Biochemist: The target is an ASCH domain-containing protein, and the binder is a nanobody, numbered sequentially along its chain.

Target sequence: MIHEMHLYPEPFEKIKSGKKTIEIRLYDEKRQKVKVGDIIVFHKLPDNTETIKVEVLGLSIFKSFRDLFSNFDKSKFGHDRGLSIEKEIQMQRAYYSEEEEKKYGVVGIHIRLLNE

Starting nanobody: EVQLVESGGGVVQPGGSLRLSCAASGFAFELGPMSWVRQAPGKGPEWVSYISSRGSTTRYADSVKGRFTISRDNSKNTLYLQMNSLRPEDTALYYCAKPTLNDSRLGQDLSSQGTLVTVSS

Co-folded model of the target and the binder:
Amino acid sequence: MIHEMHLYPEPFEKIKSGKKTIEIRLYDEKRQKVKVGDIIVFHKLPDNTETIKVEVLGLSIFKSFRDLFSNFDKSKFGHDRGLSIEKEIQMQRAYYSEEEEKKYGVVGIHIRLLNE
Amino acid sequence: EVQLVESGGGVVQPGGSLRLSCAASGFAFELGPMSWVRQAPGKGPEWVSYISSRGSTTRYADSVKGRFTISRDNSKNTLYLQMNSLRPEDTALYYCAKPTLNDSRLGQDLSSQGTLVTVSS
Repeated sequence: MIHEMHLYPEPFEKIKSGKKTIEIRLYDEKRQKVKVGDIIVFHKLPDNTETIKVEVLGLSIFKSFRDLFSNFDKSKFGHDRGLSIEKEIQMQRAYYSEEEEKKYGVVGIHIRLLNE
Repeated sequence: EVQLVESGGGVVQPGGSLRLSCAASGFAFELGPMSWVRQAPGKGPEWVSYISSRGSTTRYADSVKGRFTISRDNSKNTLYLQMNSLRPEDTALYYCAKPTLNDSRLGQDLSSQGTLVTVSS
């Protein structure tokens, strides 16, 4: 199955360059439809003129961002090694509230960039 | 609770200028990108402009390039849109939008009231 999603420029470029291999999302209804082996097409915000395709290699589902960040090396998220787990959580608050996190839980989507 | 309060709209003649402001609270404004979105009568939302969290990257819809300038002041949690050389087709309700990855292709969280810009001769 093919899923369409969006990324802001910085995480988009990090996935494209291989610096980021785990995408971070709420485990909302749309993400719950994603399965291992599926394809995701990411569109680069804001103008949606550039895309990259990835294959889903795995899904790591947790109740919180803290649990997700505690279970994987921060480099896989494209985060600097010196970044504290508290800062990694704070960065999610630009996008997601604590209420949304509690409601849906979180998912780390393990991806591999597809050439073409 | 997330709040976005737009202001600075009004009625202006073609060729005029307006400066919109958006006061943001309830989220980590300084850690994410921001956008302006507009909705003309009878049309769907249209992306207008984008600015990165630090302000180092800006982008504009082709229809507003060279006329509009987006900026932000992270110390005041405020987003701005300077609109020059206004045209009747710029008439719309203008919203600021916090970043979201929940499939809004425009980063749209249009829970705010917006600010109305009317350009008429």

What does the site look like?

Structural biologist: It takes in the target's stretch from His6 to Pro9, the basic Arg25, Lys30 and Arg31, a loop carrying Leu45, Pro46 and Asp47, and a helical face from Lys87 to Tyr95. All structures and binding outcomes here are computed predictions, and none is measured.

Biochemist: True or false: A28P, in CDR1, is predicted to bind less tightly than the starting nanobody.

Structural biologist: False; it is predicted to bind more tightly, and becomes the parent sequence. Ala28 rests against target Arg93 and shares a backbone hydrogen bond with it. Proline gives up that bond but touches target Ala94 as well, while binder Lys98 gains a hydrogen bond to the Ala94 backbone. The rigid ring may help seat the loop against the helix.

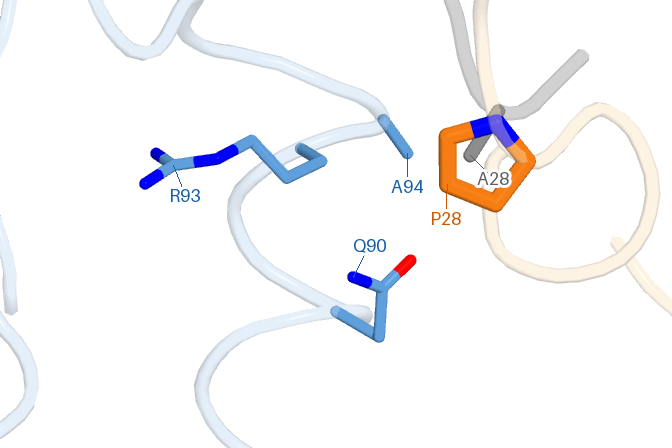
A28P beside target Gln90, Arg93 and Ala94, with the old side chain gray, the new one orange and target residues blue. Dashes in these pictures mark polar contacts in a single prediction; the text follows the consensus of the predictions, so the two can differ.

Biochemist: Is predicted binding preserved, improved or reduced by Y50I, at the start of CDR2?

Structural biologist: Greatly reduced, so Tyr50 stays. Its ring spans target Tyr8, Pro9 and Pro46, whereas isoleucine misses Pro9. A broad aromatic face probably covers these rings better than a short, branched chain.

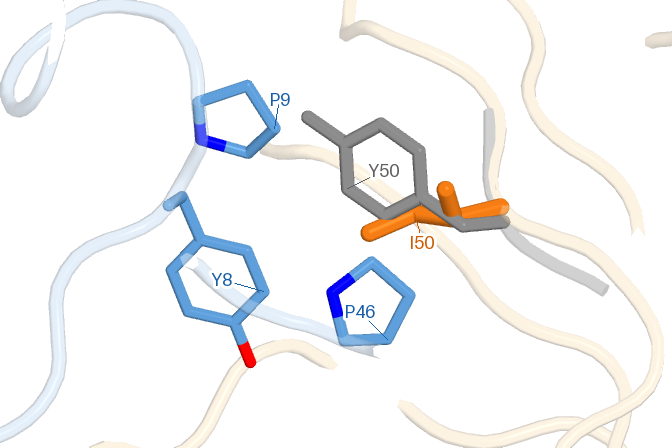
Y50I with target Tyr8, Pro9 and Pro46.

Biochemist: How would you characterise L101Y, in CDR3?

Structural biologist: Predicted binding improves, and the replacement joins the parent sequence. Leucine lies against target Tyr8, Arg25, Tyr95 and Tyr96. Tyrosine leaves Tyr96 but adds target His6, Leu7 and Leu45, and hydrogen bonds to the Tyr8 backbone. It seems to fill the space more fully while providing a polar anchor.

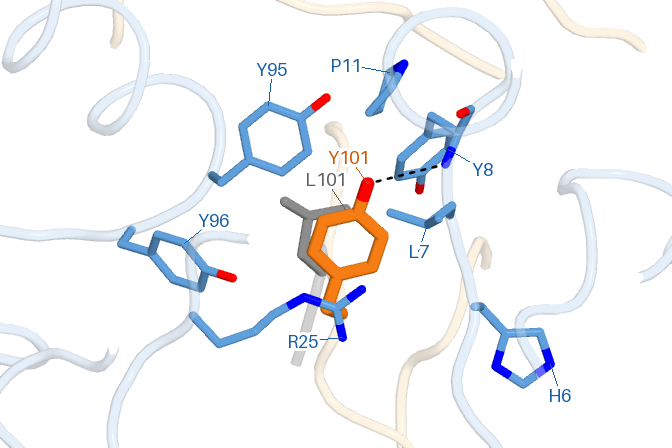
L101Y among target His6, Leu7, Tyr8, Arg25 and Tyr95.

Biochemist: Would Y101P with L106R, both in CDR3, be expected to bind less well than the parent sequence?

Structural biologist: Yes, far less well, and neither is kept. Pro101 loses target His6, Leu7 and Leu45 and the bond to Tyr8, while Arg106 lets go of the target His6 and Leu45 that leucine covers. New hydrogen bonds from binder Asn102 to target Asp28, Arg31 and Tyr96 apparently cannot compensate. This round doesn't separate the two replacements.

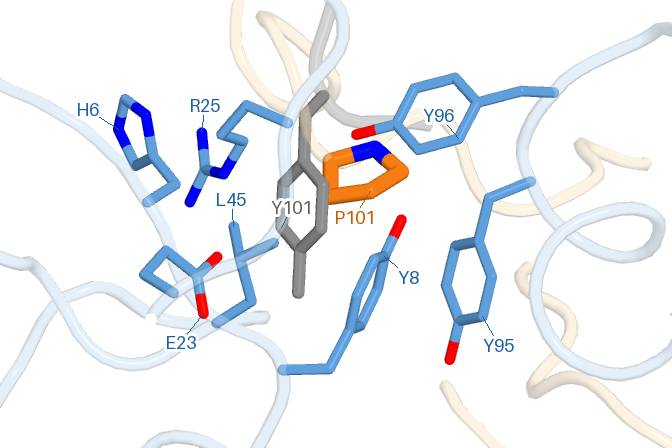
Y101P with target His6, Tyr8, Arg25, Tyr95 and Tyr96.

Biochemist: True or false: D103G, also in CDR3, weakens predicted binding.

Structural biologist: True, so Asp103 remains. It forms a salt bridge with target Lys30, whereas glycine makes no lasting contact, and binder Leu106 slips off target His6. Binder Asn102 gains a hydrogen bond to target Glu100, but the lost charge pair and a looser loop may outweigh it.

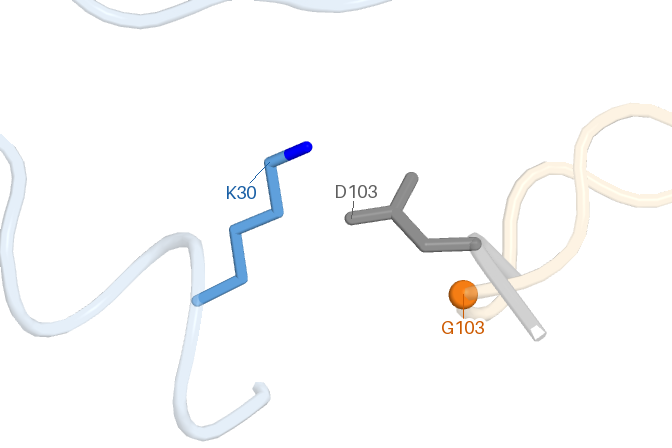
D103G beside target Lys30.

Biochemist: Does R59G, at the far end of CDR2, preserve, improve or reduce modelled binding?

Structural biologist: It reduces it, and is dropped. Arg59 sits near the like charge of target Lys44 but pairs with target Asp47. Glycine removes both interactions, and binder Leu106 again leaves target His6. The salt bridge is presumably worth more than the repulsion costs.

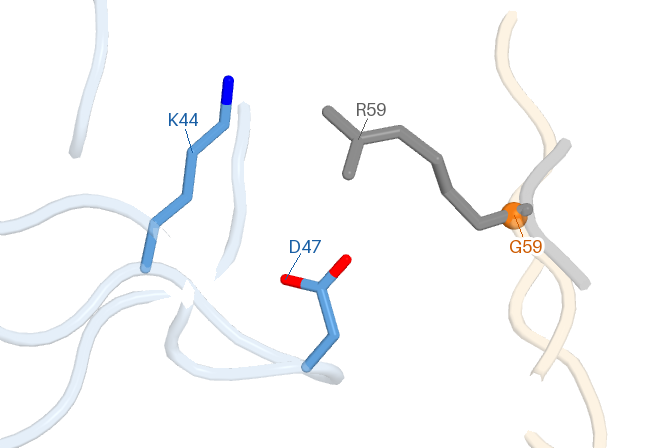
R59G near target Lys44 and Asp47.

Biochemist: Characterise the outcome of P33Y, in CDR1.

Structural biologist: Predicted binding is badly impaired, so Pro33 stays. Proline sits against target Tyr8. Tyrosine keeps that contact, adds target Pro9 and hydrogen bonds to the backbone of target Glu10, while binder Trp47 loses target Asp47. These contacts don't explain so large a drop; perhaps proline's compact, rigid shape matters.

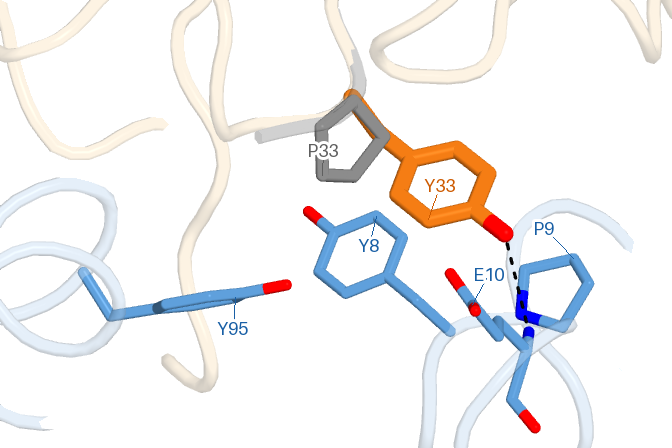
P33Y with target Tyr8, Pro9 and Glu10.

Biochemist: Would K98W, at the base of CDR3, together with Y101D bind less well?

Structural biologist: Yes, far less well by prediction, and both are discarded. In the parent sequence, Lys98 hydrogen bonds to the backbone of target Ala94, and Tyr101 to that of target Tyr8. The variant cannot be placed reliably on the target, so its contacts are unknown, and neither replacement can be singled out.

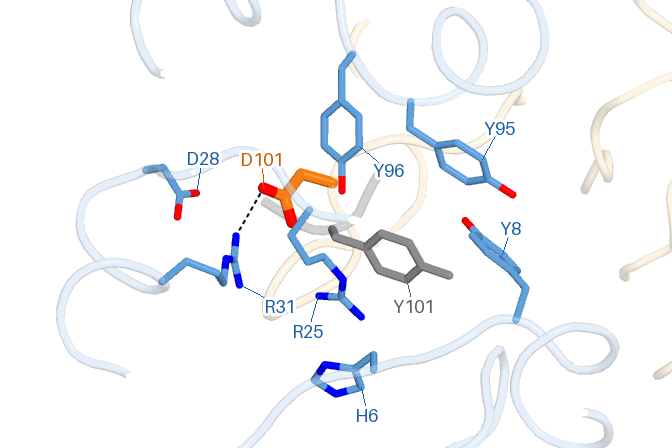
Y101D with target Tyr8, Arg25, Asp28 and Arg31.

Biochemist: True or false: Y101E alone is expected to bind less tightly.

Structural biologist: True, by a wide margin, so it is not kept. Glutamate abandons tyrosine's contacts around target Tyr8. It touches target Tyr96 and forms a salt bridge with Arg31, but lies close to the target's acidic Asp28 and Glu100. Lost ring packing, compounded by repulsion, is the likely cost.

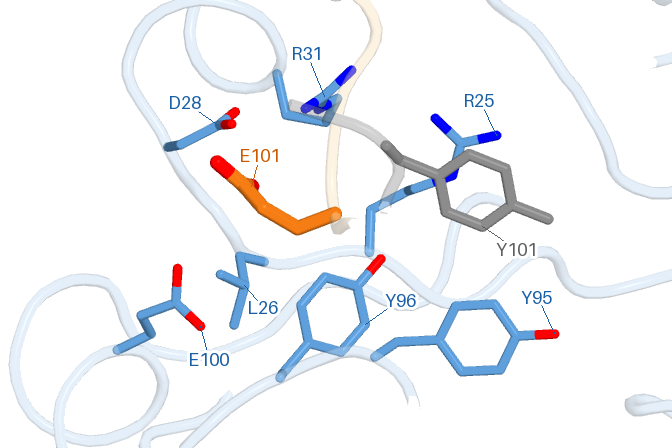
Y101E among target Asp28, Arg31, Tyr96 and Glu100.

Biochemist: Is binding preserved, improved or reduced with F27Y in CDR1 and S52D in CDR2?

Structural biologist: Preserved, in the prediction, and the parent sequence stands. Phe27 only grazes target Arg93 and Ala94. Tyr27 settles onto Ala94, but binder Pro28 loses it, which may be an even trade. Neither serine nor aspartate at binder position 52 engages the target consistently.

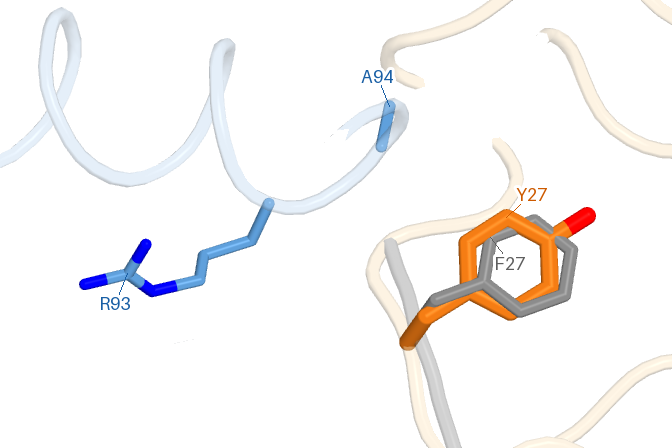
F27Y beside target Arg93 and Ala94.

Biochemist: What is the outcome of Y101V with G107L, both in CDR3?

Structural biologist: Much weaker predicted binding, so neither carries forward. Valine merely brushes target His6, Arg25 and Tyr96, and binder position 107 has no stable contact before or after. Valine is plausibly too short to stand in for tyrosine, though replacing a flexible glycine could also distort the loop.

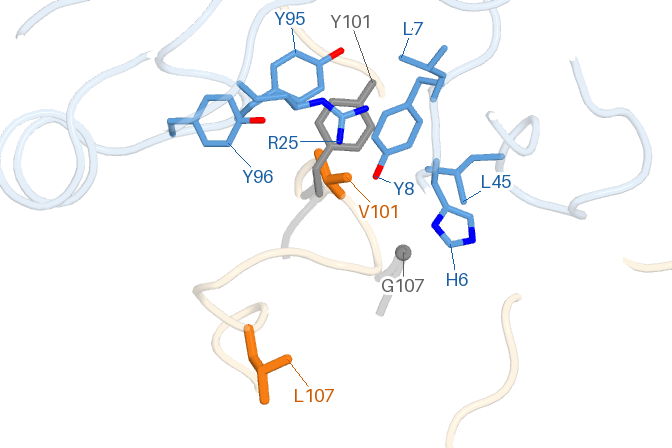
Y101V and G107L with target His6, Tyr8, Arg25 and Tyr96.

Biochemist: Would P99Y, early in CDR3, be predicted to bind less well?

Structural biologist: Yes, much less well, and Pro99 stays. Proline nestles against target Tyr8 and Tyr95, while tyrosine trades Tyr95 for target Leu45 and Pro46. Binder Tyr101 also loses its hydrogen bond to target Tyr8, suggesting that the larger residue disturbs its neighbours in the loop.

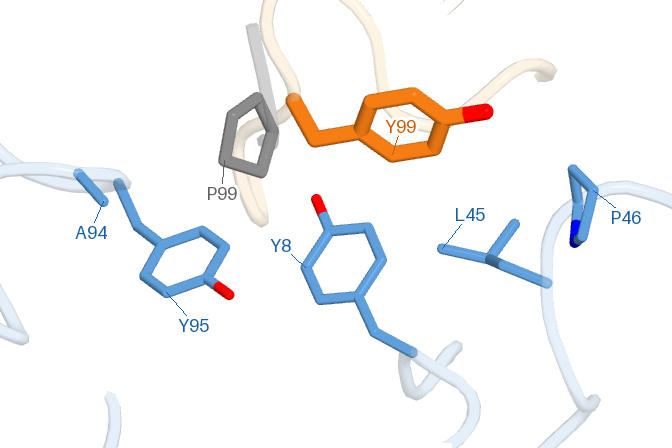
P99Y with target Tyr8, Leu45, Pro46 and Tyr95.

Biochemist: True or false: L106N loosens modelled binding.

Structural biologist: True, so leucine is retained. It covers target His6 and Leu45, whereas asparagine finds no lasting partner, and binder Trp47 loses target Asp47. A short polar amide probably offers too little hydrocarbon surface for this patch.

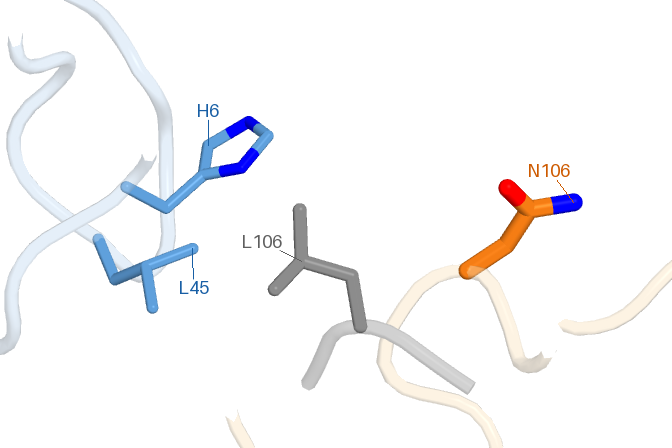
L106N beside target His6 and Leu45.

Biochemist: Does Y101F preserve, improve or reduce predicted binding?

Structural biologist: It reduces it sharply, and tyrosine stays. Phenylalanine keeps most of the ring contacts, exchanging target Leu45 for Tyr96, but has no hydroxyl to bond to the backbone of target Tyr8. Binder Leu106 also loses target His6. Since only the hydroxyl differs, I infer that its bond helps hold the ring and loop in place.

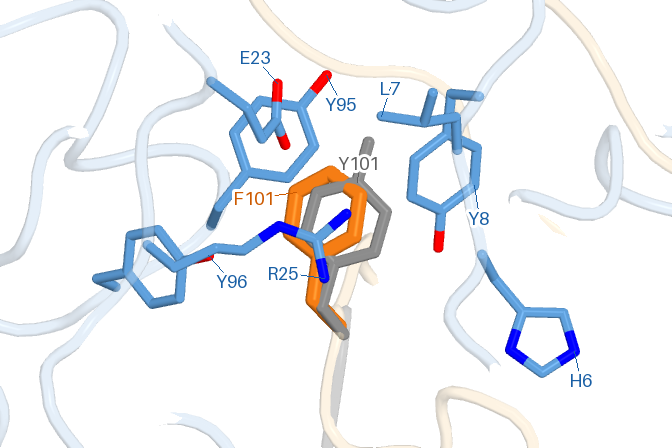
Y101F among target His6, Leu7, Tyr8, Arg25 and Tyr95.

Biochemist: Characterise P28A combined with L31F, in CDR1.

Structural biologist: Improved predicted binding, and the pair enters the parent sequence. Leu31 touches target Gln90 and Met91, and phenylalanine extends along that helix to Lys87. Ala28 gives up target Ala94 but regains its backbone bond with Arg93, and binder Asp103 adds a hydrogen bond to target His6. Proline beats alanine in the first round, which points toward Phe31 as the source, but no variant tests it alone.

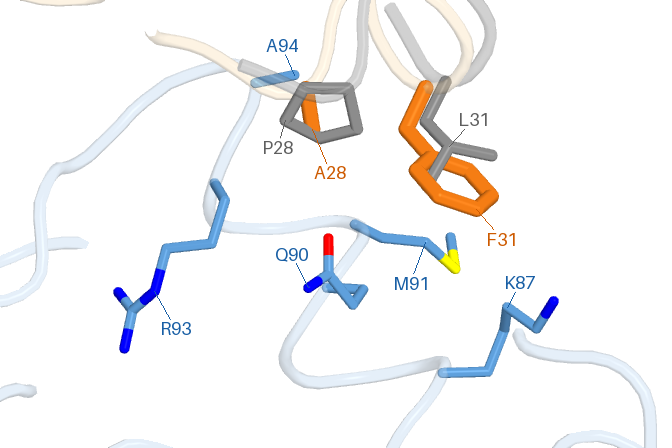
L31F and P28A with target Lys87, Gln90, Met91, Arg93 and Ala94.

Biochemist: Would D103E with L106R bind less well than this parent sequence?

Structural biologist: No, it is predicted to bind about as well, and the parent sequence is unchanged. Asp103 bonds to target His6 and pairs with Lys30; glutamate still touches Lys30 but pairs with target Arg31. Here Arg106 keeps leucine's contacts with target His6 and Leu45 and hydrogen bonds to His6. Its long chain can apparently substitute in this setting, unlike alongside Y101P.

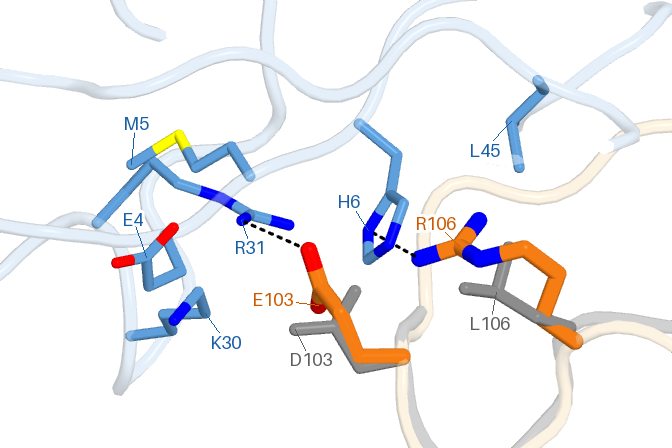
D103E and L106R with target His6, Lys30, Arg31 and Leu45.

Biochemist: True or false: F27Q with A28Y is predicted to bind less tightly.

Structural biologist: True, and both are set aside. Gln27 loses phenylalanine's faint touch on target Arg93 and Ala94. Tyr28 lies against target Gln90 and Arg93 but lacks alanine's backbone bond. Gains elsewhere, including a hydrogen bond from binder Tyr50 to target Glu10, seem insufficient, and either replacement could be responsible.

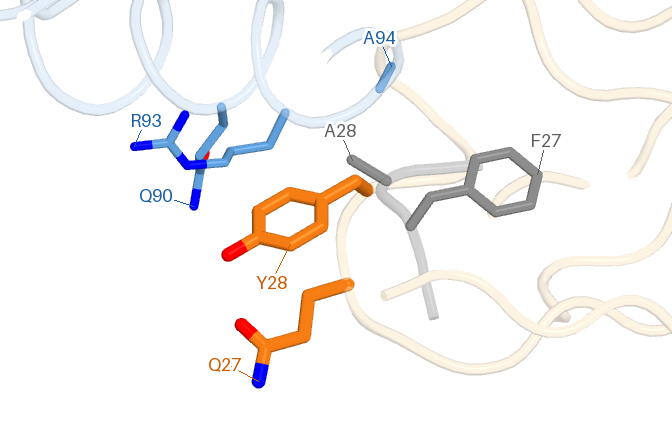
A28Y and F27Q near target Gln90, Arg93 and Ala94.

Biochemist: Is predicted binding preserved, improved or reduced by F31V with G32W, in CDR1?

Structural biologist: Severely reduced, so neither is adopted. Phe31 lies along the target helix, and Gly32 just skims target Ala94. The variant has no dependable modelled position from which to read contacts. Valine may cover too little, or tryptophan may crowd the helix, but both ideas are conjecture.

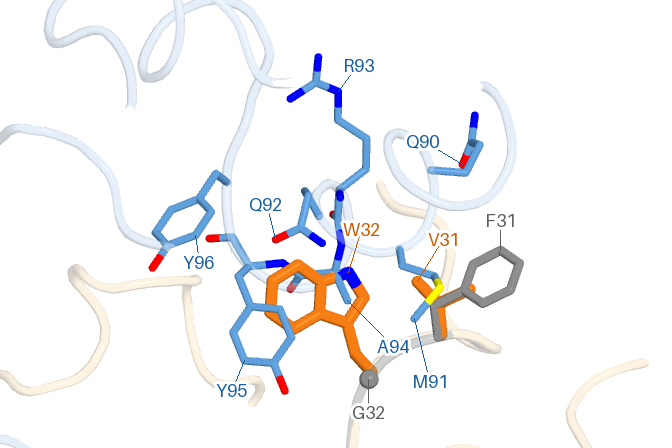
F31V and G32W laid onto the parent sequence's pose, with target Gln90, Met91, Ala94 and Tyr95.

Biochemist: Which design comes out best overall?

Structural biologist: The one carrying L31F and L101Y, with position 28 back at alanine. It is predicted to bind far better than the start, with a confidently modelled interface.

Its sequence: EVQLVESGGGVVQPGGSLRLSCAASGFAFEFGPMSWVRQAPGKGPEWVSYISSRGSTTRYADSVKGRFTISRDNSKNTLYLQMNSLRPEDTALYYCAKPTYNDSRLGQDLSSQGTLVTVSS

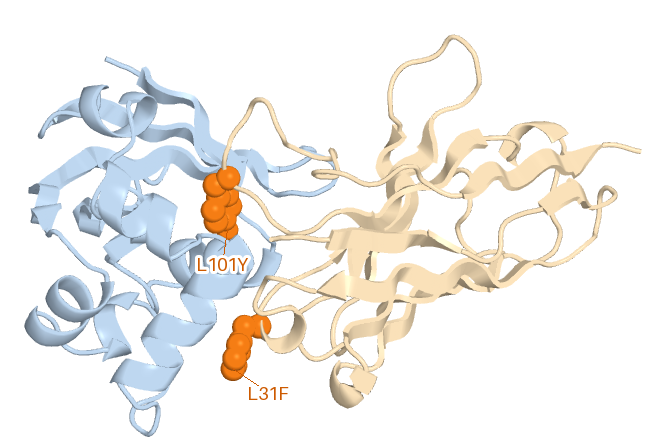
The whole final complex, with the target pale blue, the binder pale orange and the side chains that differ from the start as orange spheres.

Biochemist: So what does this target want from a binder?

Structural biologist: Above all, the predictions favor tyrosine at binder position 101, with its ring among target His6, Leu7, Tyr8, Arg25 and Tyr95 and its hydroxyl on the Tyr8 backbone. Around target Tyr8 they also favor the binder's compact Pro33 and Pro99 and aromatic Tyr50. Along the helix, binder Phe31 with Ala28 does best, and Lys98 bonds to the target backbone. At the edges, they favor binder Arg59 opposite target Asp47, an acid at 103 facing target Lys30 or Arg31, and a side chain at 106, such as leucine, that covers target His6 and Leu45.

They argue against replacing binder Tyr101, even with phenylalanine, enlarging either proline to tyrosine, shrinking Tyr50 to isoleucine, putting asparagine at 106, or stripping the salt-bridging residues to glycine.